# Side-chain replacements in a minibinder against a helix-turn-helix protein

The starting design is a helical minibinder of 83 residues, set against a helix-turn-helix DNA-binding protein from Caudoviricetes.

Starting design: DNDPLLAENDGELLSTSDVRRLAREATDATAKLFGVSVRIARAIARPVMRKIDAAGDEPTNATANEWFREMLRGIVAEARRRQ

Target: MTEPSLPKLSYNKREFAGSIGVSEATIDREIKAGRIEVRYIRGKVVIPYAEAVRYLNDAPTEREDD

Folding the sequences together gives this model.
């Protein structure tokens, strides 16, 4: 049994990628495309919890063939 | 050149105003996620927001996350009671 990472106020790219099961490269592409809106704290890229939730809520959930 | 795949926030100190802002945004997002009104979620978060304001020092990332988890547990518990 694998537990997800504990919720955090903000994530770095590696943490966020791991928490949602994608590669860091995927997260980088999503940031570059503007689909993830990051913040900078002391010059480091972070994904706030609120943006992480928004991003997942906007992600597709189903294919058409039920 | 920096490695673009290595972005970290683990050891960063947060200003109290950053923590307050992130915590308020996280409260609202958690409310939407679990179907609890923002007004109720903010009421549940108020004791934690007071801890943030009373801290006086810049909290560590670890401390801020523990405060957030306290808020999260409260909001999730409220969502379950409404089921």
């Amino acid at each position: 049994m694998t537990e997800p990472s504990l919720p955090k106020l903000s994530y770095n790219k590696r943490e966020f990628a791991g928490s949602i099961g994608v590669s860091e490269a995927t997260i980088d592409r999503e940031i570059k495309a503007g689909r993830i809106e990051v913040r900078y704290i002391r010059g480091k890229v972070v994904i706030p919890y609120a943006e992480a939730v928004r991003y997942l809520n906007d992600a597709p959930t189903e294919r058409e063939d039920d | 050149d920096n490695d673009p795949l290595l972005a970290e926030n683990d050891g960063e100190l947060l200003s109290t105003s950053d923590v307050r802002r992130l915590a308020r945004e996280a409260t609202d997002a958690t409310a939407k996620l679990f179907g609890v009104s923002v007004r109720i979620a903010r009421a549940i978060a108020r004791p934690v927001m007071r801890k943030i304001d009373a801290a006086g020092d810049e909290p560590t990332n670890a401390t801020a996350n523990e405060w957030f988890r306290e808020m999260l547990r409260g909001i999730v518990a409220e969502a379950r009671r409404r089921q």

The binder's second and fourth helices lie against a patch that includes the target's Pro7, Leu9, Pro48 and Tyr49. Acidic binder residues add salt bridges to the target's Lys8, Arg14, Arg39, Arg42 and Lys44.

All structures and effects here come from comparing computer predictions, and none is measured. Each round alters the baseline, the best binder so far, and a replacement is carried forward only where stated.

## Round 1: proline in place of Ser15

The binder's Ser15 sits in a loop, without steady target contact. What is the expected binding outcome of proline here?

Result: Probably much improved binding, by prediction. This variant becomes the baseline.

Pro15 rests against the target's Ile41 and Arg42. Its ring likely supplies nonpolar surface that serine lacks, and may stiffen the loop.

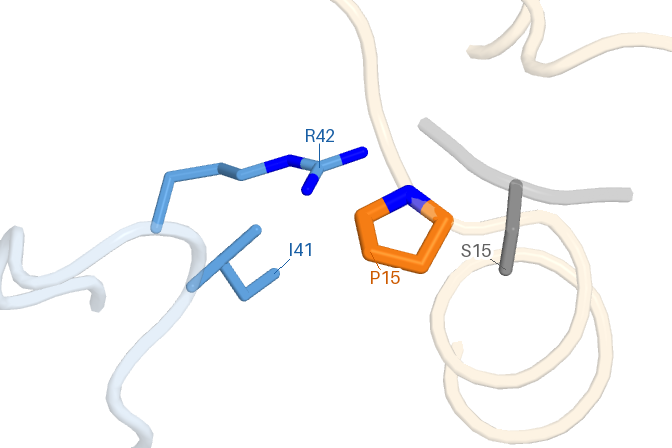
Proline (orange) in place of Ser15 (gray), with the target's Ile41 and Arg42 (blue). Only one of the repeated predictions is pictured each time, with dashes for its possible hydrogen bonds; the description keeps to bonds found in a majority of the models.

## Round 2: methionine in place of Phe68

Phe68, on the binder's fourth helix, touches the target's Pro7, Lys8, Leu9 and Tyr49. What would you expect from methionine?

Result: Expect weaker binding, likely.

Met68 keeps the other partners but loses Lys8, as does a backbone hydrogen bond from the binder's Leu6. A flexible chain probably fills this site less well than a broad ring.

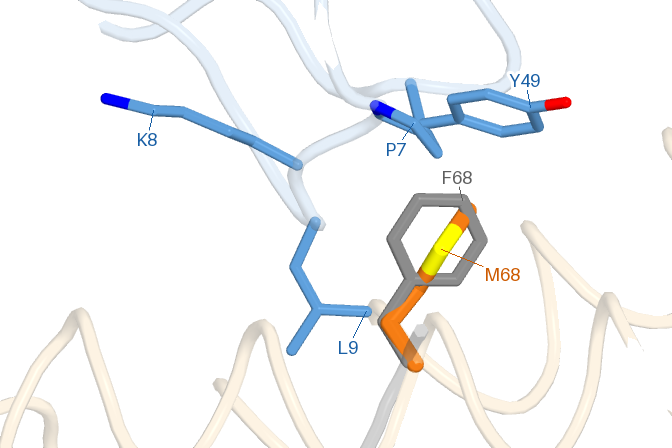
Methionine in place of Phe68, with the target's Pro7, Lys8, Leu9 and Tyr49.

## Round 3: arginine in place of Leu22

Leu22, on the binder's second helix, nestles against the target's Leu9 and Pro48. How should the arginine variant rank against the baseline?

Result: Far below it in predicted binding.

The binder cannot be placed reliably, so its new contacts are unknown. A long, charged side chain presumably suits this nonpolar patch poorly.

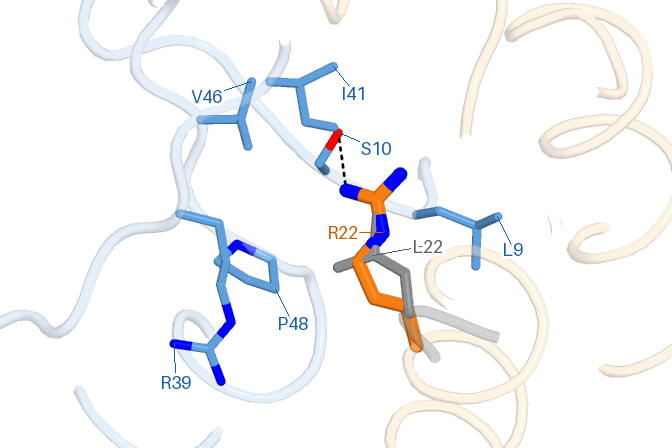
Arginine in place of Leu22, with target residues including Leu9, Arg39 and Pro48.

## Round 4: glutamate in place of Arg21

Arg21, on the binder's second helix, lies against the target's Arg39, which is also positive. Does glutamate hurt or help?

Result: Neither, according to the prediction.

Glu21 stays against Arg39 and forms a salt bridge with it. The attraction may do little more than repay the cost of drawing both charges away from water.

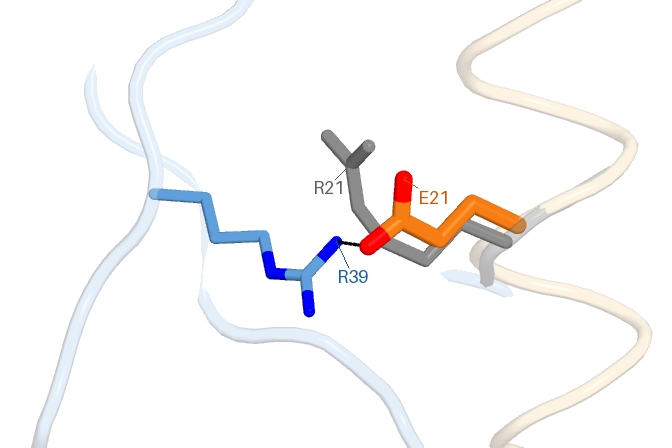
Glutamate in place of Arg21, with the target's Arg39.

## Round 5: aspartate in place of Leu22

The binder's Leu22 touches the target's Leu9 and Pro48. What is the expected outcome of aspartate here?

Result: Probably greatly diminished binding, as modelled.

Asp22 keeps Leu9 and pairs with the target's Arg39, but loses Pro48. The binder's Thr30 gains a hydrogen bond to target Tyr49, while its Leu5 and Leu6 lose their respective links to target Arg14 and Lys8. Both charges fare badly at position 22, suggesting that it needs nonpolar bulk.

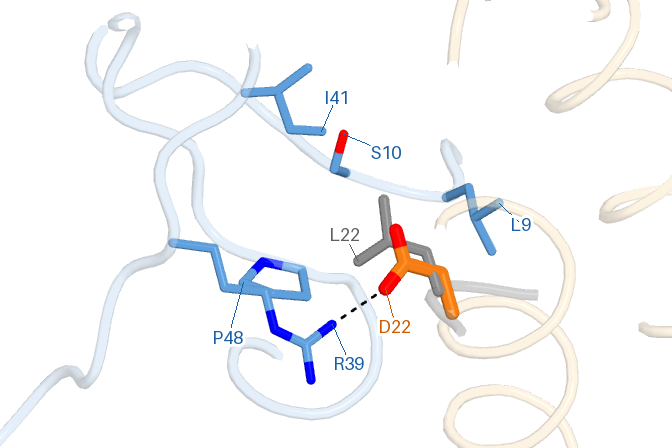
Aspartate in place of Leu22, with target residues including Leu9, Arg39 and Pro48.

## Round 6: glutamate in place of Asn9

Asn9, on the binder's first helix, grazes the target's Asn12. What would you expect from glutamate?

Result: Expect roughly unchanged binding.

Glu9 hydrogen-bonds to Asn12 but approaches the target's negative Glu15. The binder also gains the bond from Thr30 to target Tyr49 and loses that from Leu6 to target Lys8. Gains and losses plausibly cancel.

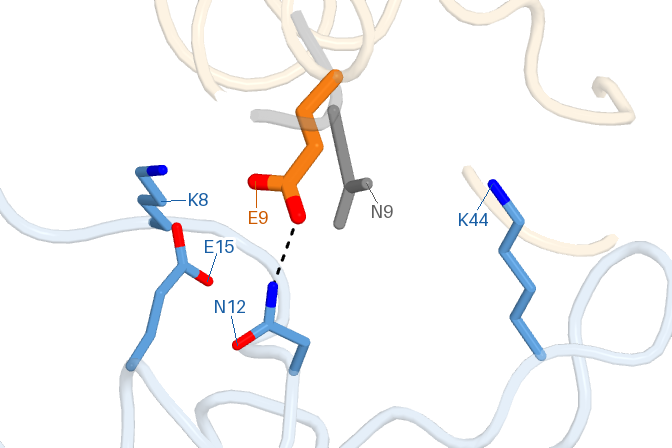
Glutamate in place of Asn9, with the target's Lys8, Asn12, Glu15 and Lys44.

## Round 7: glutamine in place of Pro15

The binder's loop residue Pro15 rests on the target's Ile41 and Arg42. How should the glutamine variant rank?

Result: Below the baseline in predicted binding.

Gln15 loses Ile41 and only brushes Arg42. Serine and glutamine both trail proline, which suggests that the compact, rigid ring matters more than reach.

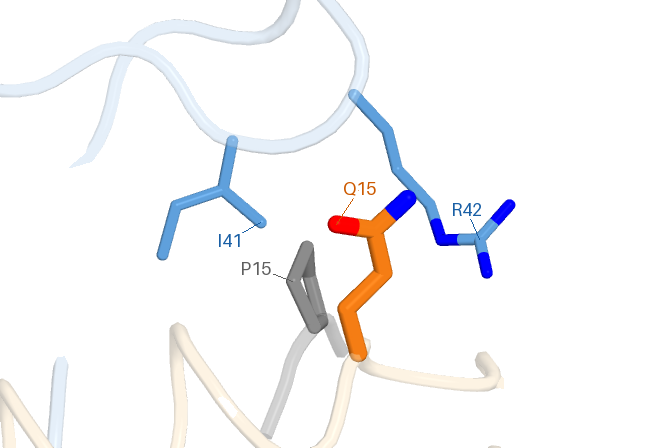
Glutamine in place of Pro15, with the target's Ile41 and Arg42.

## Round 8: methionine in place of Arg80

Arg80, on the binder's fourth helix, has no lasting target contact. Does methionine hurt or help?

Result: Neither, as computed.

Met80 finds no steady partner either. The binder's Leu5 and Leu6 lose their links to target Arg14 and Lys8, so those links appear to contribute little.

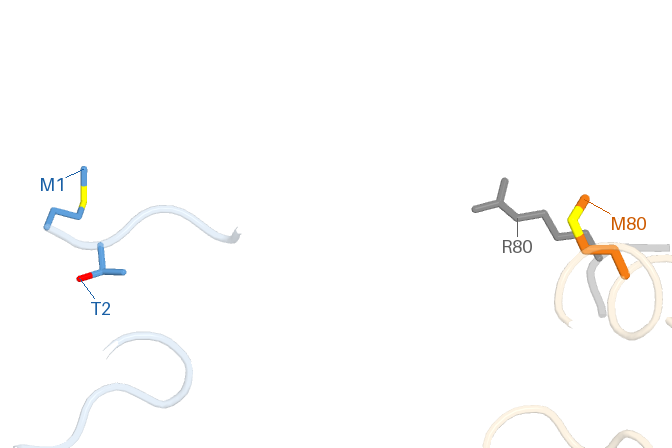
Methionine in place of Arg80, with the target's Met1 and Thr2.

## Round 9: lysine in place of Arg21

The binder's Arg21 lies against the like-charged Arg39 of the target. What is the expected outcome of lysine?

Result: Probably unchanged binding, by prediction.

Lys21 hardly reaches Arg39, and the binder's Leu5 leaves target Arg14. With arginine, glutamate and lysine ranking alike, position 21 seems tolerant.

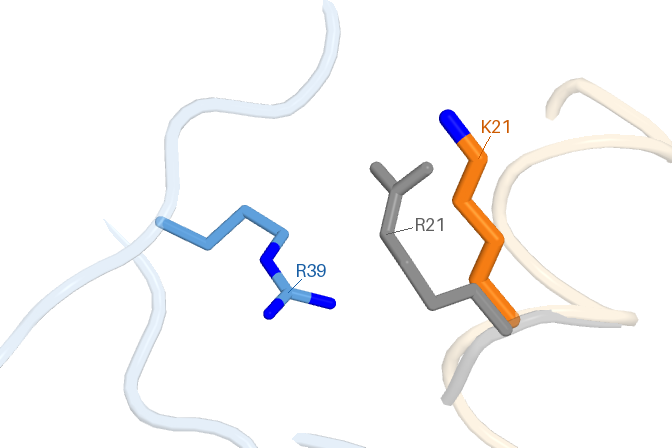
Lysine in place of Arg21, with the target's Arg39.

## Round 10: arginine in place of Leu72

Leu72, on the binder's fourth helix, leans on the target's Pro7. What would you expect from arginine?

Result: Expect stronger binding, probably. Arg72 joins Pro15 in the baseline.

Arg72 keeps Pro7 and adds a salt bridge to the target's Glu3. The binder's Ala29 now reaches target Tyr49 and its Leu33 reaches target Thr2 and Glu3, though its Arg69 leaves target Leu6. Arginine's hydrocarbon stem likely preserves the packing while its charged tip secures the target's N-terminal stretch.

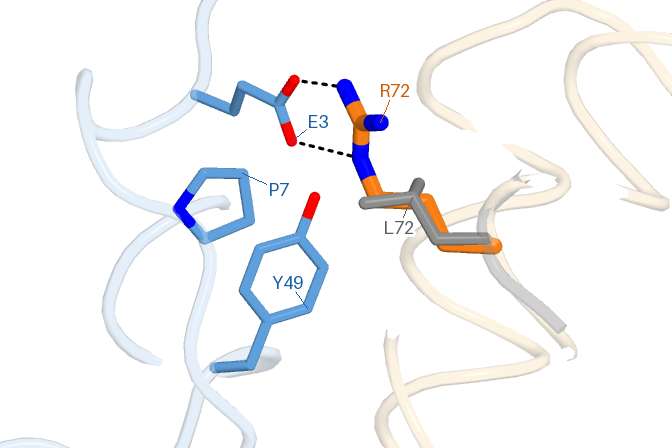
Arginine in place of Leu72, with the target's Glu3, Pro7 and Tyr49.

## Round 11: arginine in place of Ala43

Ala43, on the binder's third helix, makes no steady target contact. How should the arginine variant rank?

Result: Level with the baseline in predicted binding.

Arg43 gains no partner, probably because it lies too far from the interface.

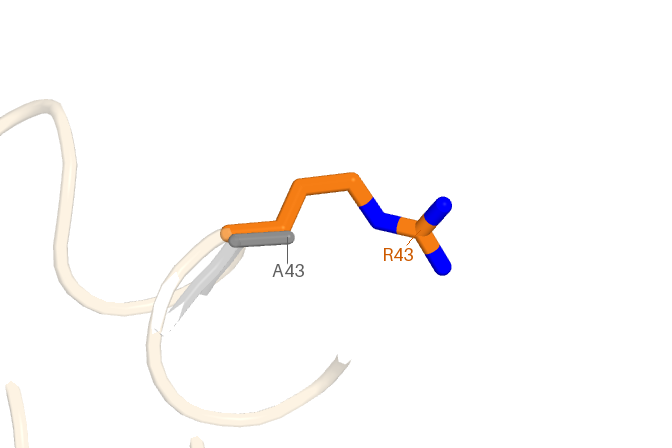
Arginine in place of Ala43, with no target residue near enough to show.

## Round 12: methionine in place of Ala23

Ala23, on the binder's second helix, just grazes the target's Leu9. Does methionine hurt or help?

Result: It is predicted to help, and Met23 enters the baseline.

Met23 settles against Leu9. The longer nonpolar chain likely fills space that alanine leaves open, adding to the cover from the binder's Leu22 and Phe68.

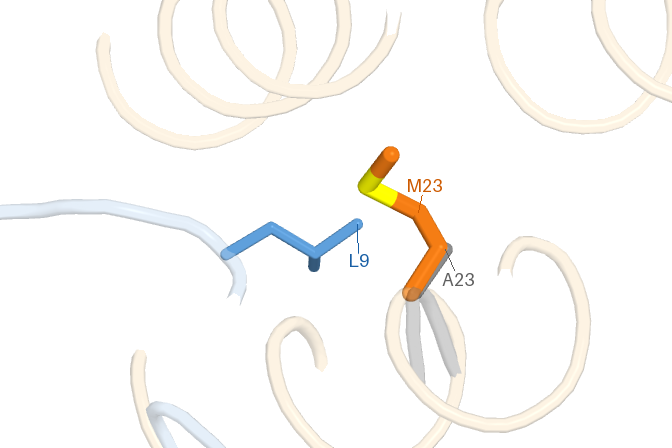
Methionine in place of Ala23, with the target's Leu9.

## Round 13: arginine in place of Ala43

With Met23 present, the binder's Ala43 still lacks a target partner. What is the expected outcome of arginine now?

Result: Probably unchanged binding, as modelled.

Arg43 again makes no steady contact, consistent with its distance from the target.

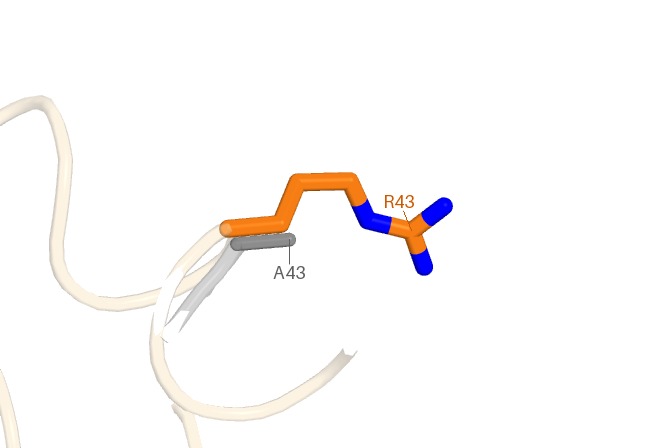
Arginine in place of Ala43, with no target residue close enough to draw.

## Round 14: histidine in place of Phe68

The binder's Phe68 sits among the target's Pro7, Lys8, Leu9 and Tyr49. What would you expect from histidine?

Result: Expect much weaker binding, likely.

No trustworthy arrangement of the complex emerges, so contacts cannot explain the drop. Histidine is aromatic but smaller and more polar. Taken with methionine, it suggests a need for a large nonpolar ring.

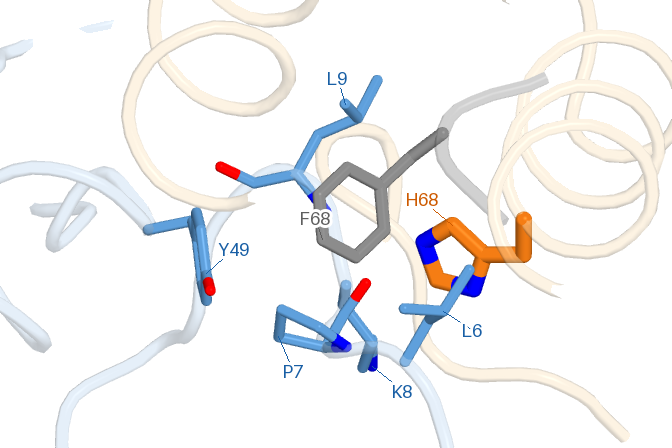
Histidine in place of Phe68, with the target's Leu6, Pro7, Lys8, Leu9 and Tyr49.

## Round 15: glutamate in place of Arg21

With Arg72 and Met23 present, the binder's Arg21 remains near the target's positive Arg39. How should the glutamate variant rank now?

Result: Level with the baseline in computed binding.

Glu21 again forms the salt bridge to Arg39, reinforcing the inference that charge matters little here.

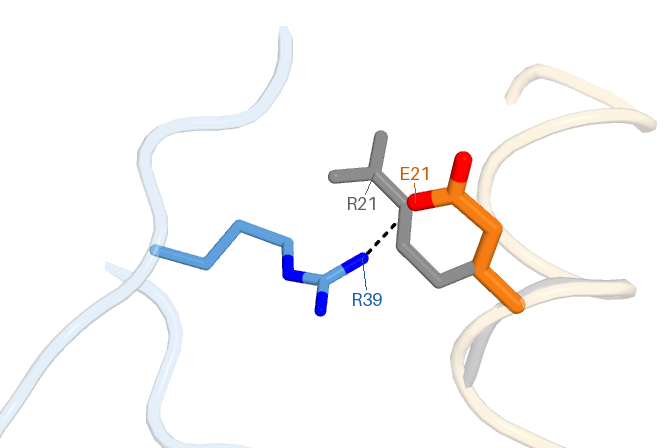
Glutamate in place of Arg21, beside the target's Arg39.

## Round 16: methionine in place of Lys32

Lys32, on the binder's second helix, brushes the target's Met1. Does methionine hurt or help?

Result: Neither, by prediction.

Met32 makes fuller contact with Met1, but a chain end is often mobile and may offer little grip.

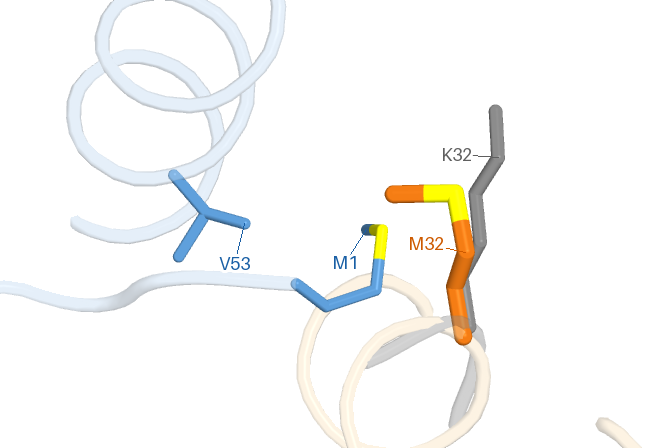
Methionine in place of Lys32, with the target's Met1 and Val53.

## Round 17: serine in place of Ala26

Ala26, on the binder's second helix, lies against the target's Tyr49. What is the expected outcome of serine?

Result: Probably unchanged binding, as computed.

Ser26 keeps the Tyr49 contact, likely because it is small enough to fit the same space.

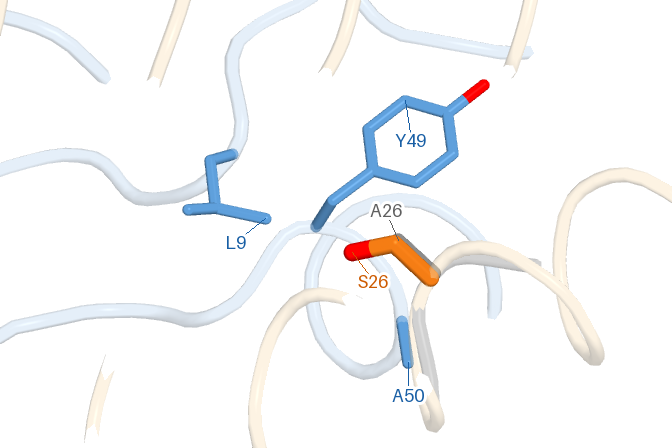
Serine in place of Ala26, with the target's Leu9, Tyr49 and Ala50.

## The final design and what the target wants

The best design carries proline in place of Ser15, methionine in place of Ala23 and arginine in place of Leu72. Its predicted binding ranks far above the start, and its interface is modelled with confidence.

Final design: DNDPLLAENDGELLPTSDVRRLMREATDATAKLFGVSVRIARAIARPVMRKIDAAGDEPTNATANEWFREMRRGIVAEARRRQ

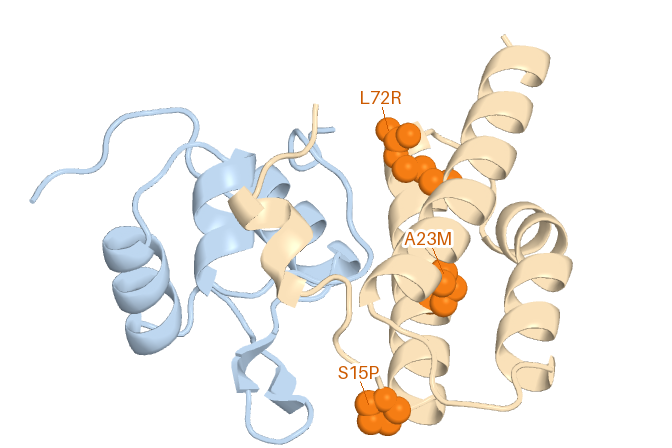
The final complex, with the target pale blue, the binder pale orange and the binder's Pro15, Met23 and Arg72 as orange spheres.

The predictions favor a nonpolar core around the target's Leu9, built from leucine at binder position 22, methionine at 23 and phenylalanine at 68. Beyond it, they favor proline at 15 against the target's Ile41 and Arg42, and arginine at 72 to reach both target Pro7 and Glu3.

They disfavor either charge at binder position 22, methionine or histidine at 68, and the polar serine or glutamine at 15. They are indifferent to the replacements tried at binder positions 9, 21, 26, 32, 43 and 80, even those that add a hydrogen bond or salt bridge. Above all, the predictions favor keeping and extending the nonpolar packing, and an added salt bridge does not make up for disrupting it.